Minibinder variants against a halobacterial TUDOR domain protein

The target was the hypervirulence associated protein TUDOR domain-containing protein from Halobacteriales.

Target sequence: MSDELSPNDLREGMEIELNWSPKGPGSGGTVEGEVTRVWRPEDDVREFTVREERINWNVYTEYRKPPVERVEIGEKDSGDSDPEAQTVGRLERIVLRSQ

Starting binder sequence: NYEEYPVDIKALTDEEEDAVMNVMQAKRIRRYIRKAKSSGNPAEQYRKIQYLKYLAVQYFRQGLSVEEIVRRIEEEIERQ

The two are predicted to dock like this:
């Protein structure tokens, strides 16, 4: 039985694993961490963030092939400067981590 | 009866989706969207963001490049 979650299942505090694949050539990746932000402006989750150590992984779930964005967390988040961000690929699946 | 967004984002072609994603991730547009999400009424801010995506789709269908669409969306943001 698949334990795959949809974005609408996500709540802050959940420990999850997500898998992403690159747009072009290259290897995909796996992220394991805690859901720290869920943005649900109306009925559906449109965006969420998973914290993996000092990395925030943003996923934009309104798209059919949701982009996954990697953002390093600085010790100081000053003003309106945009943090360094890298789109690494597209979301493949989300599963709940057992623990 | 004020439905302003006839385009279903999940029904876009792969090319349209890629174009919209690239437009909405442009530096100034991304900054605007991030600030909008952290302020005001979430549903109202979401609808403003959806309007920008609608414009991006319409411009793409007219044959504009992502760069040209980004400039048009940046102008729209400044009017608001």
């Amino acid at each position: 039985m698949s334990d795959e979650l949809s974005p609408n299942d996500l709540r802050e505090g959940m420990e999850i694993e997500l898998n992403w694949s690159p747009k072009g050539p290259g290897s995909g990746g796996t992220v394991e961490g805690e859901v720290t932000r869920v943005w649900r402006p109306e009925d559906d989750v449109r965006e969420f963030t998973v914290r993996e150590e000092r990395i925030n992984w943003n996923v934009y779930t309104e798209y059919r092939k949701p982009p996954v964005e990697r953002v390093e967390i600085g010790e100081k988040d000053s003003g309106d400067s945009d943090p360094e961000a890298q789109t690494v690929g597209r979301l493949e699946r989300i599963v709940l981590r057992s623990q | 009866n004020y439905e302003e967004y006839p385009v279903d984002i999940k029904a876009l072609t792969d090319e349209e989706e890629d174009a919209v994603m690239n437009v909405m991730q442009a530096k100034r547009i991304r900054r605007y969207i991030r600030k909008a999400k952290s302020s005001g009424n979430p549903a109202e801010q979401y609808r403003k963001i959806q309007y920008l995506k609608y414009l991006a789709v319409q411009y793409f269908r007219q044959g504009l490049s992502v760069e040209e669409i980004v400039r048009r969306i940046e102008e729209e943001i400044e009017r608001q």

All structures and binding effects described here were inferred by computation, not measured.

Trial 1. K35->H/P42->M was applied to the starting design. In the binder, K35 on helix 2 had no stable target contact, and P42 on helix 3 lay against target P41. The variant scored level with the start, which remained the running best. H35 also made no lasting contact and M42 still met P41, suggesting that this contact did not require proline.

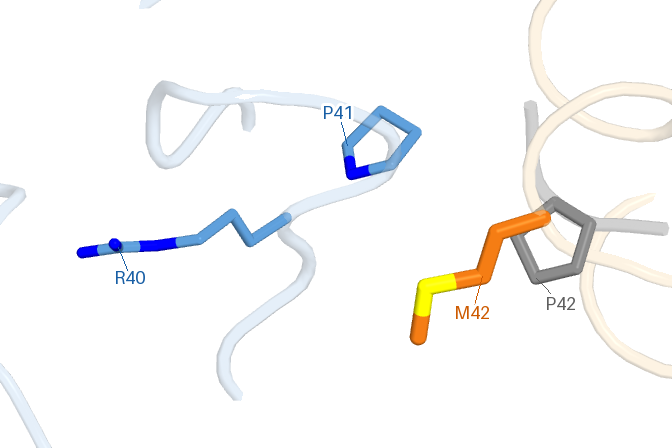
P42->M beside target R40 and P41, with the old side chain gray, the new one orange and target residues blue. The close-ups each come from a single predicted structure, whose polar contacts are dashed; the discussion ignores those that don't recur across predictions.

Trial 2. R31->Y/R47->H replaced two binder arginines: R31 on helix 2 grazed target D80, and R47 on helix 3 formed a salt bridge with target E42. The modelled interface was essentially unchanged, and the edits were not kept. Y31 had no stable partner, while H47 hydrogen-bonded to E42, which may have compensated for the lost charge pair.

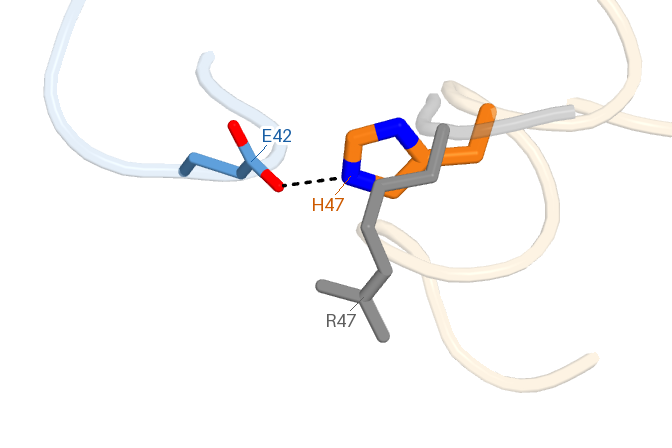
R47->H with target E42.

Trial 3. E17->K/K27->I altered binder helices 1 and 2. E17 had rested against target Y63 and R64, hydrogen-bonded to the backbone of R64 and K65, and paired with R90; binder K27 only brushed target D82. The variant scored far below the running best and was dropped. It could not be placed reliably on the target, so its contacts were unknown. Repulsion of the new lysine by target R64, K65 and R90 was a plausible cause, although that edit was not tested alone.

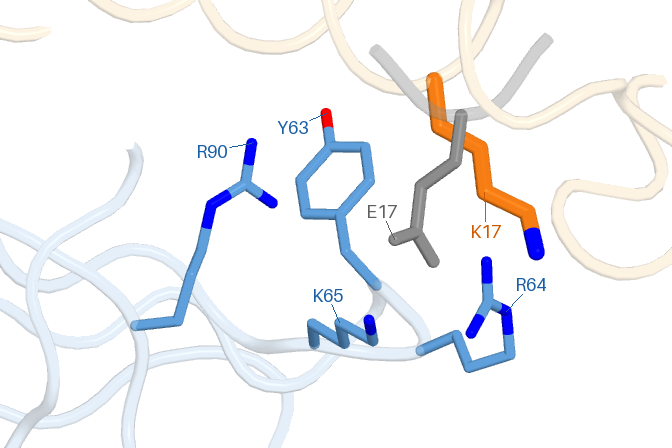
E17->K with target Y63, R64, K65 and R90.

Trial 4. Both edits of R31->L/K35->H lay on binder helix 2, where R31 had marginal contact with target D80 and K35 had no regular partner. The pair was computed to be neutral, and the running best stood. L31 just reached target D82 and H35 stayed unengaged, consistent with both positions being peripheral.

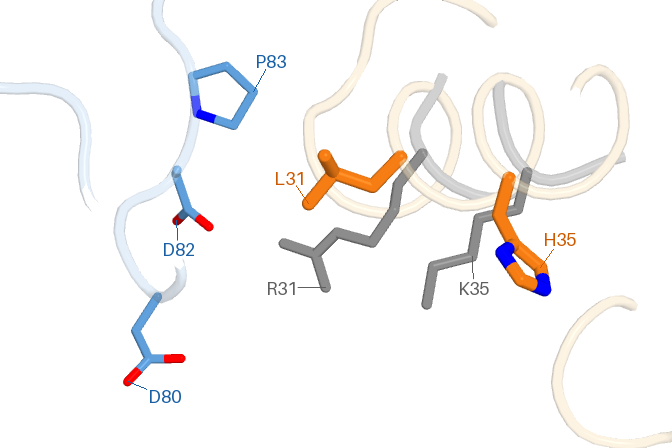
R31->L/K35->H with target D80, D82 and P83.

Trial 5. D14->R/M21->L changed binder helix 1, where D14 formed salt bridges with target R64 and K65, and M21 sat against target Y63, P67 and R90. The result was comparable to the running best and was not retained. L21 kept Y63 and P67, R14 only grazed R64, and binder K10 came to rest on R64. Leucine probably preserved the main hydrophobic packing, and the K10 contact may have offset the missing salt bridges.

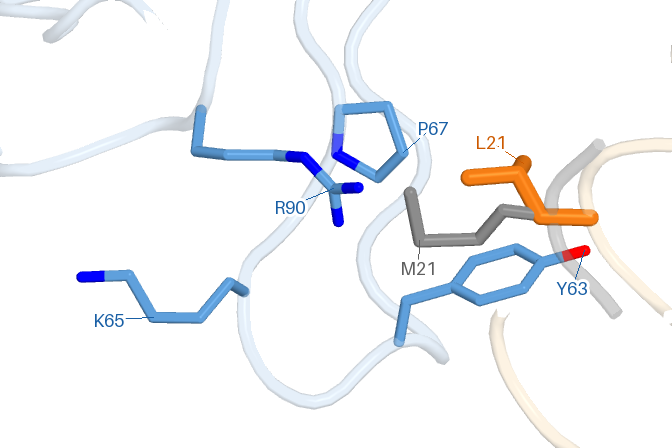
M21->L with target Y63, K65, P67 and R90.

Trial 6. V20->L/K27->G replaced binder residues that had only faint contacts, V20 on helix 1 with target Y63 and K27 on helix 2 with target D82. The modelled interface improved, and this variant became the running best. L20 packed against Y63, G27 had no stable contact, and binder R34 switched its salt bridge from target D82 to E47, approaching the like-charged target R37. The longer leucine probably covered the tyrosine ring better, though neither edit was isolated.

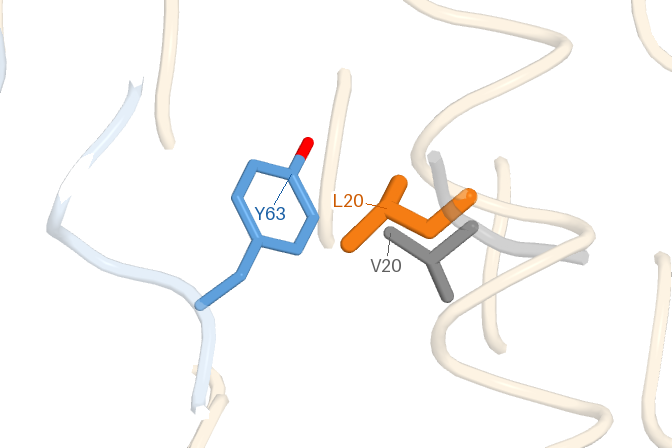
V20->L with target Y63.

Trial 7. In L12->D/L20->H, the first edit fell in the binder loop before helix 1, where the L12 backbone hydrogen-bonded to target R64; the second replaced the leucine lying on target Y63. The pair was computed to be strongly unfavorable and was discarded. H20 still met Y63 and added a hydrogen bond, but D12 scarcely reached R64. Binder I9 lost Y63, and binder R34 lost target E47. A displaced loop may have cost more than the new bond supplied.

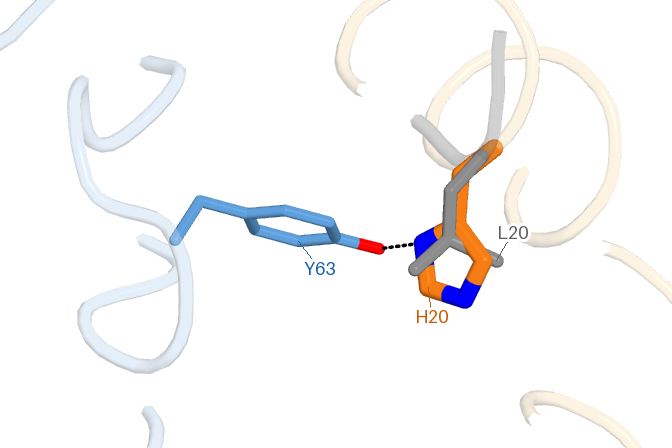
L20->H with target Y63.

Trial 8. D18->K/M21->S was made on binder helix 1. In the running best, D18 paired with target K23 and R90, and M21 lay across target Y63, P67 and R90. The variant was inferior by the score and was set aside. K18 found no stable partner and S21 retained only Y63. Charge reversal and a smaller nonpolar surface probably outweighed new salt bridges from binder E17 and R31 to target R64 and D82, respectively.

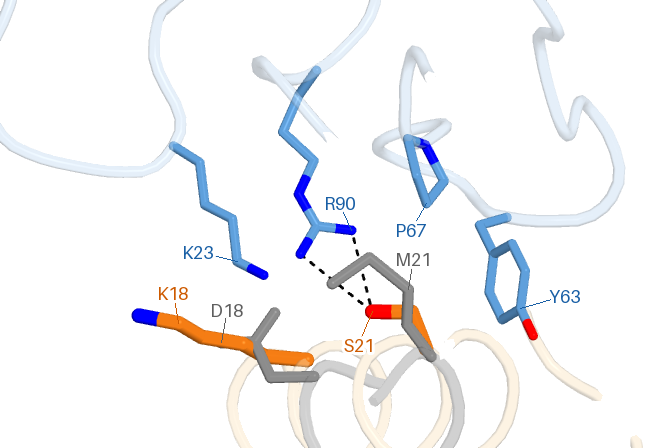
D18->K/M21->S with target K23, Y63, P67 and R90.

Trial 9. E17->Y/M21->A replaced two binder residues that shared target Y63. E17 also hydrogen-bonded to the target R64 backbone, and M21 extended to target P67 and R90. The modelled interface deteriorated sharply, leaving the running best in place. Y17 touched Y63 without the hydrogen bond, and A21 hardly reached the former partners of methionine. Binder Q25 and R34 lost target Y60 and E47, respectively. Adding bulk at one position while removing it a turn later may have shifted the helix.

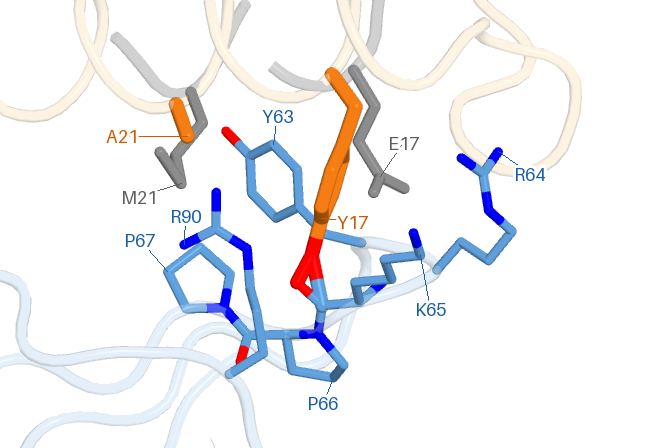
E17->Y/M21->A with target Y63, R64, K65, P66, P67 and R90.

Trial 10. E17->W/D18->G exchanged adjacent binder acids, E17 contacting target Y63 and the R64 backbone, and D18 bridging target K23 and R90. By the score this design was greatly inferior, and it was dropped. W17 lay on target Y63 and P67, whereas G18 had no steady contact. Binder Q25 again left target Y60, and binder R34 returned from target E47 to D82. The added aromatic packing apparently could not replace the polar contacts, and glycine may also have destabilized the helix.

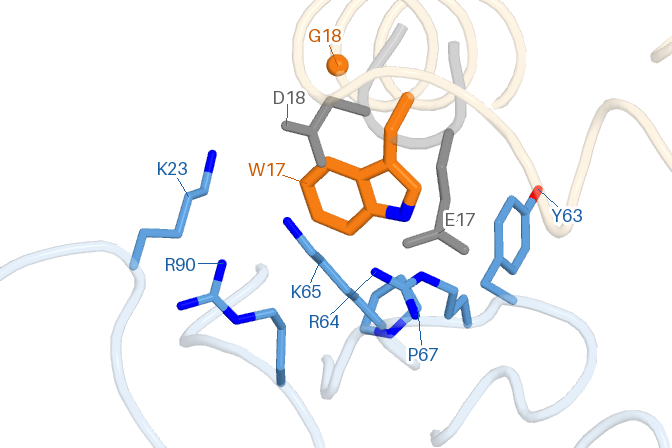
E17->W/D18->G with target K23, Y63, R64, K65, P67 and R90.

Trial 11. D18->L/Q25->V put nonpolar residues on binder helix 1, where D18 had paired with target K23 and R90 and Q25 had rested on target Y60. It scored below the running best and was not kept. L18 only skimmed K23, V25 only skimmed target E69, and the salt bridge from binder R34 to target E47 disappeared. These charged surroundings probably offered little to hydrocarbon side chains.

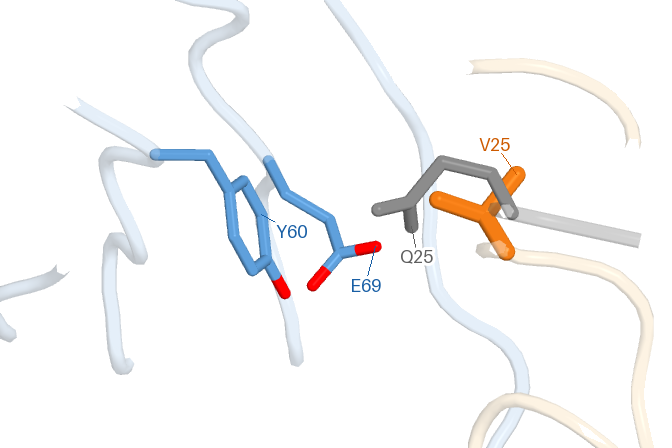
Q25->V with target Y60 and E69.

Trial 12. L12->G/E17->R changed two binder residues that hydrogen-bonded to target R64, with E17 also lying on target Y63. The combination was computed to be unfavorable and was rejected. G12 made no lasting contact and R17 kept only Y63. Binder K10 settled against target E62, Y63 and R64, but binder Q25 and R34 lost target Y60 and E47, respectively. A looser loop and a positive charge near R64 were both possible causes.

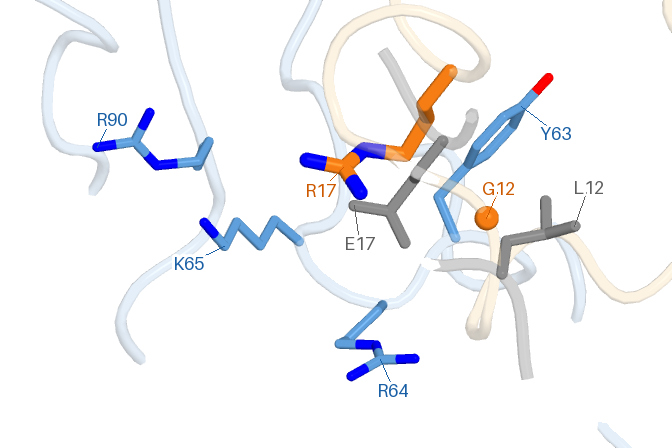
L12->G/E17->R with target Y63, R64, K65 and R90.

Trial 13. M24->Q/Y46->F involved two separate patches. Binder M24 on helix 1 lightly touched target Y63, and binder Y46 on helix 3 lay against target W39, P41 and E42. The variant scored above the running best and replaced it. Q24 hydrogen-bonded to Y63, while F46 kept the earlier packing and also met target R46. Binder K10 engaged target E62 and the T61 backbone, binder E17 traded its hydrogen bond with target R64 for a salt bridge, and binder Q25 left target Y60. The gain could have come from a polar partner for Y63, a more hydrophobic ring beside W39, or both.

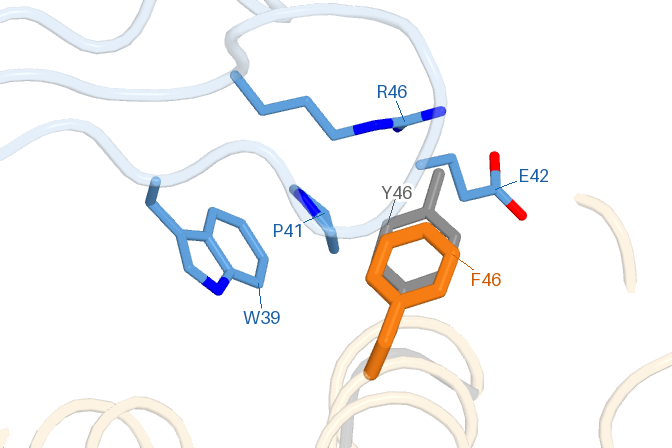
Y46->F with target W39, P41, E42 and R46.

Trial 14. I9->L/E17->A combined a loop edit with one on helix 1. Binder I9 contacted target E62 and Y63, and binder E17 touched Y63 and paired with target R64. The design was superior by the score and became the running best. L9 and A17 preserved the packing, although the salt bridge was gone. Binder K10 now lay against R64, and backbone hydrogen bonds formed from K10 to R64 and from binder M21 to Y63. Alanine may have allowed a closer approach than the large residues tried there, but L9 could also have contributed.

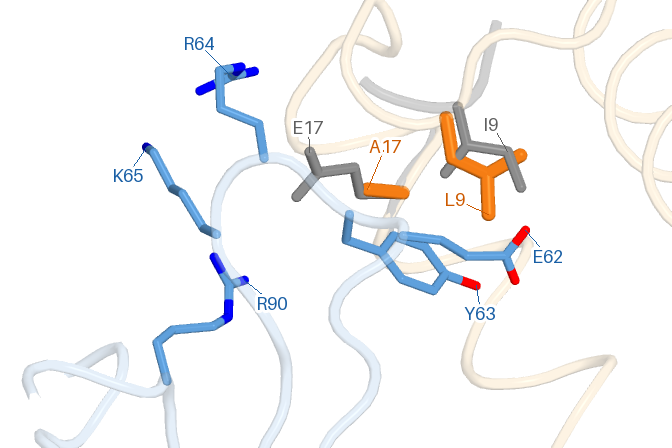
I9->L/E17->A with target E62, Y63, R64, K65 and R90.

Trial 15. L12->D/K37->H changed the binder loop and helix 2. The L12 backbone bonded to target R64, while K37 lay on target W39 and paired with target E47, close to the positive target R37. The modelled interface deteriorated severely, and neither edit was kept. H37 touched W39 and E47 without a salt bridge, and D12 barely reached R64. Binder L9 lost target E62 and Y63, and binder K10 lost target T61. The resemblance to trial 7 suggested that aspartate disturbed the loop, with the lost charge pair a possible further cost.

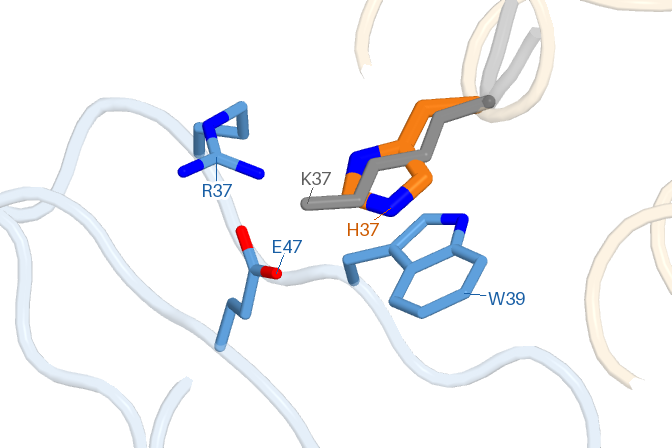
K37->H with target R37, W39 and E47.

Trial 16. Q25->F/F46->Y replaced binder Q25, by now hydrogen-bonded to target E69 and T87, and binder F46, which lay against target W39, P41, E42 and R46. The variant scored below the running best and was not adopted. F25 rested on target Y60 without those hydrogen bonds; Y46 kept its packing and added a hydrogen bond to target R46. The bonds from binder K10 to target T61 and from binder M21 to target Y63 were lost. Losing polar contacts at position 25 was a likely cause, although a penalty for restoring tyrosine would also fit trial 13.

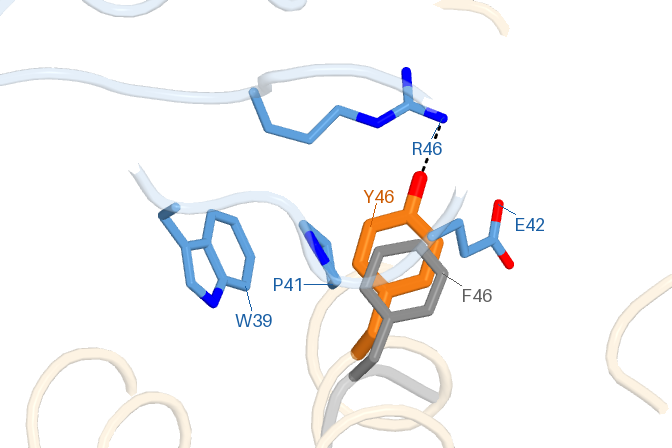
F46->Y with target W39, P41, E42 and R46.

The best design overall came from trial 14 and carried I9->L/E17->A/V20->L/M24->Q/K27->G/Y46->F. It scored far above the start, and its interface was predicted with confidence.

Final binder sequence: NYEEYPVDLKALTDEEADALMNVQQAGRIRRYIRKAKSSGNPAEQFRKIQYLKYLAVQYFRQGLSVEEIVRRIEEEIERQ

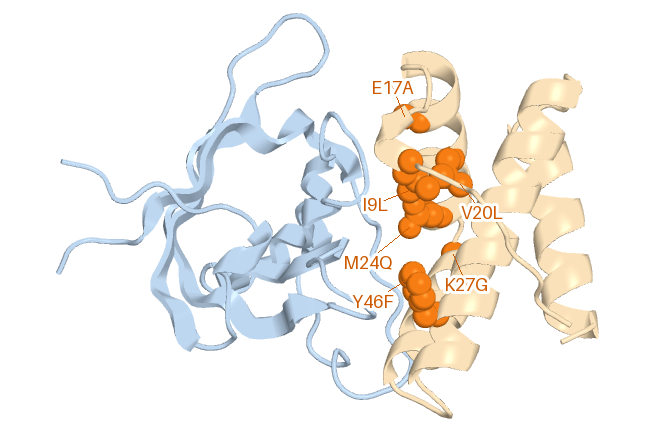
The final complex, with the target pale blue, the binder pale orange and side chains that differ from the start as orange spheres.

The predictions favored a binder that surrounded target Y63, using aliphatic side chains at binder positions 9, 20 and 21, a small alanine at 17 and a hydrogen-bonding glutamine at 24. Next to these, the binder loop containing K10 and L12 held target R64 through backbone hydrogen bonds. At a second patch, target W39 was covered by binder F46, I49 and K37. Polar partners completed the modelled interface: binder D18 with target K23, Q25 with target E69 and T87, R30 with target E69, K37 with target E47, and Q50 and K53 with target E62. Binder positions 31, 35, 42 and 47 tolerated the substitutions tried, as did 14 despite its salt bridges.

Because edits came in pairs, preferences at single positions remained inferences. On the binder, the predictions disfavored aspartate or glycine at 12, positive or bulky aromatic residues at 17, loss of the acid at 18, very small residues at 21 and nonpolar residues at 25. They favored close packing around target Y63 and W39 that left the neighboring backbone hydrogen bonds of the binder loop intact.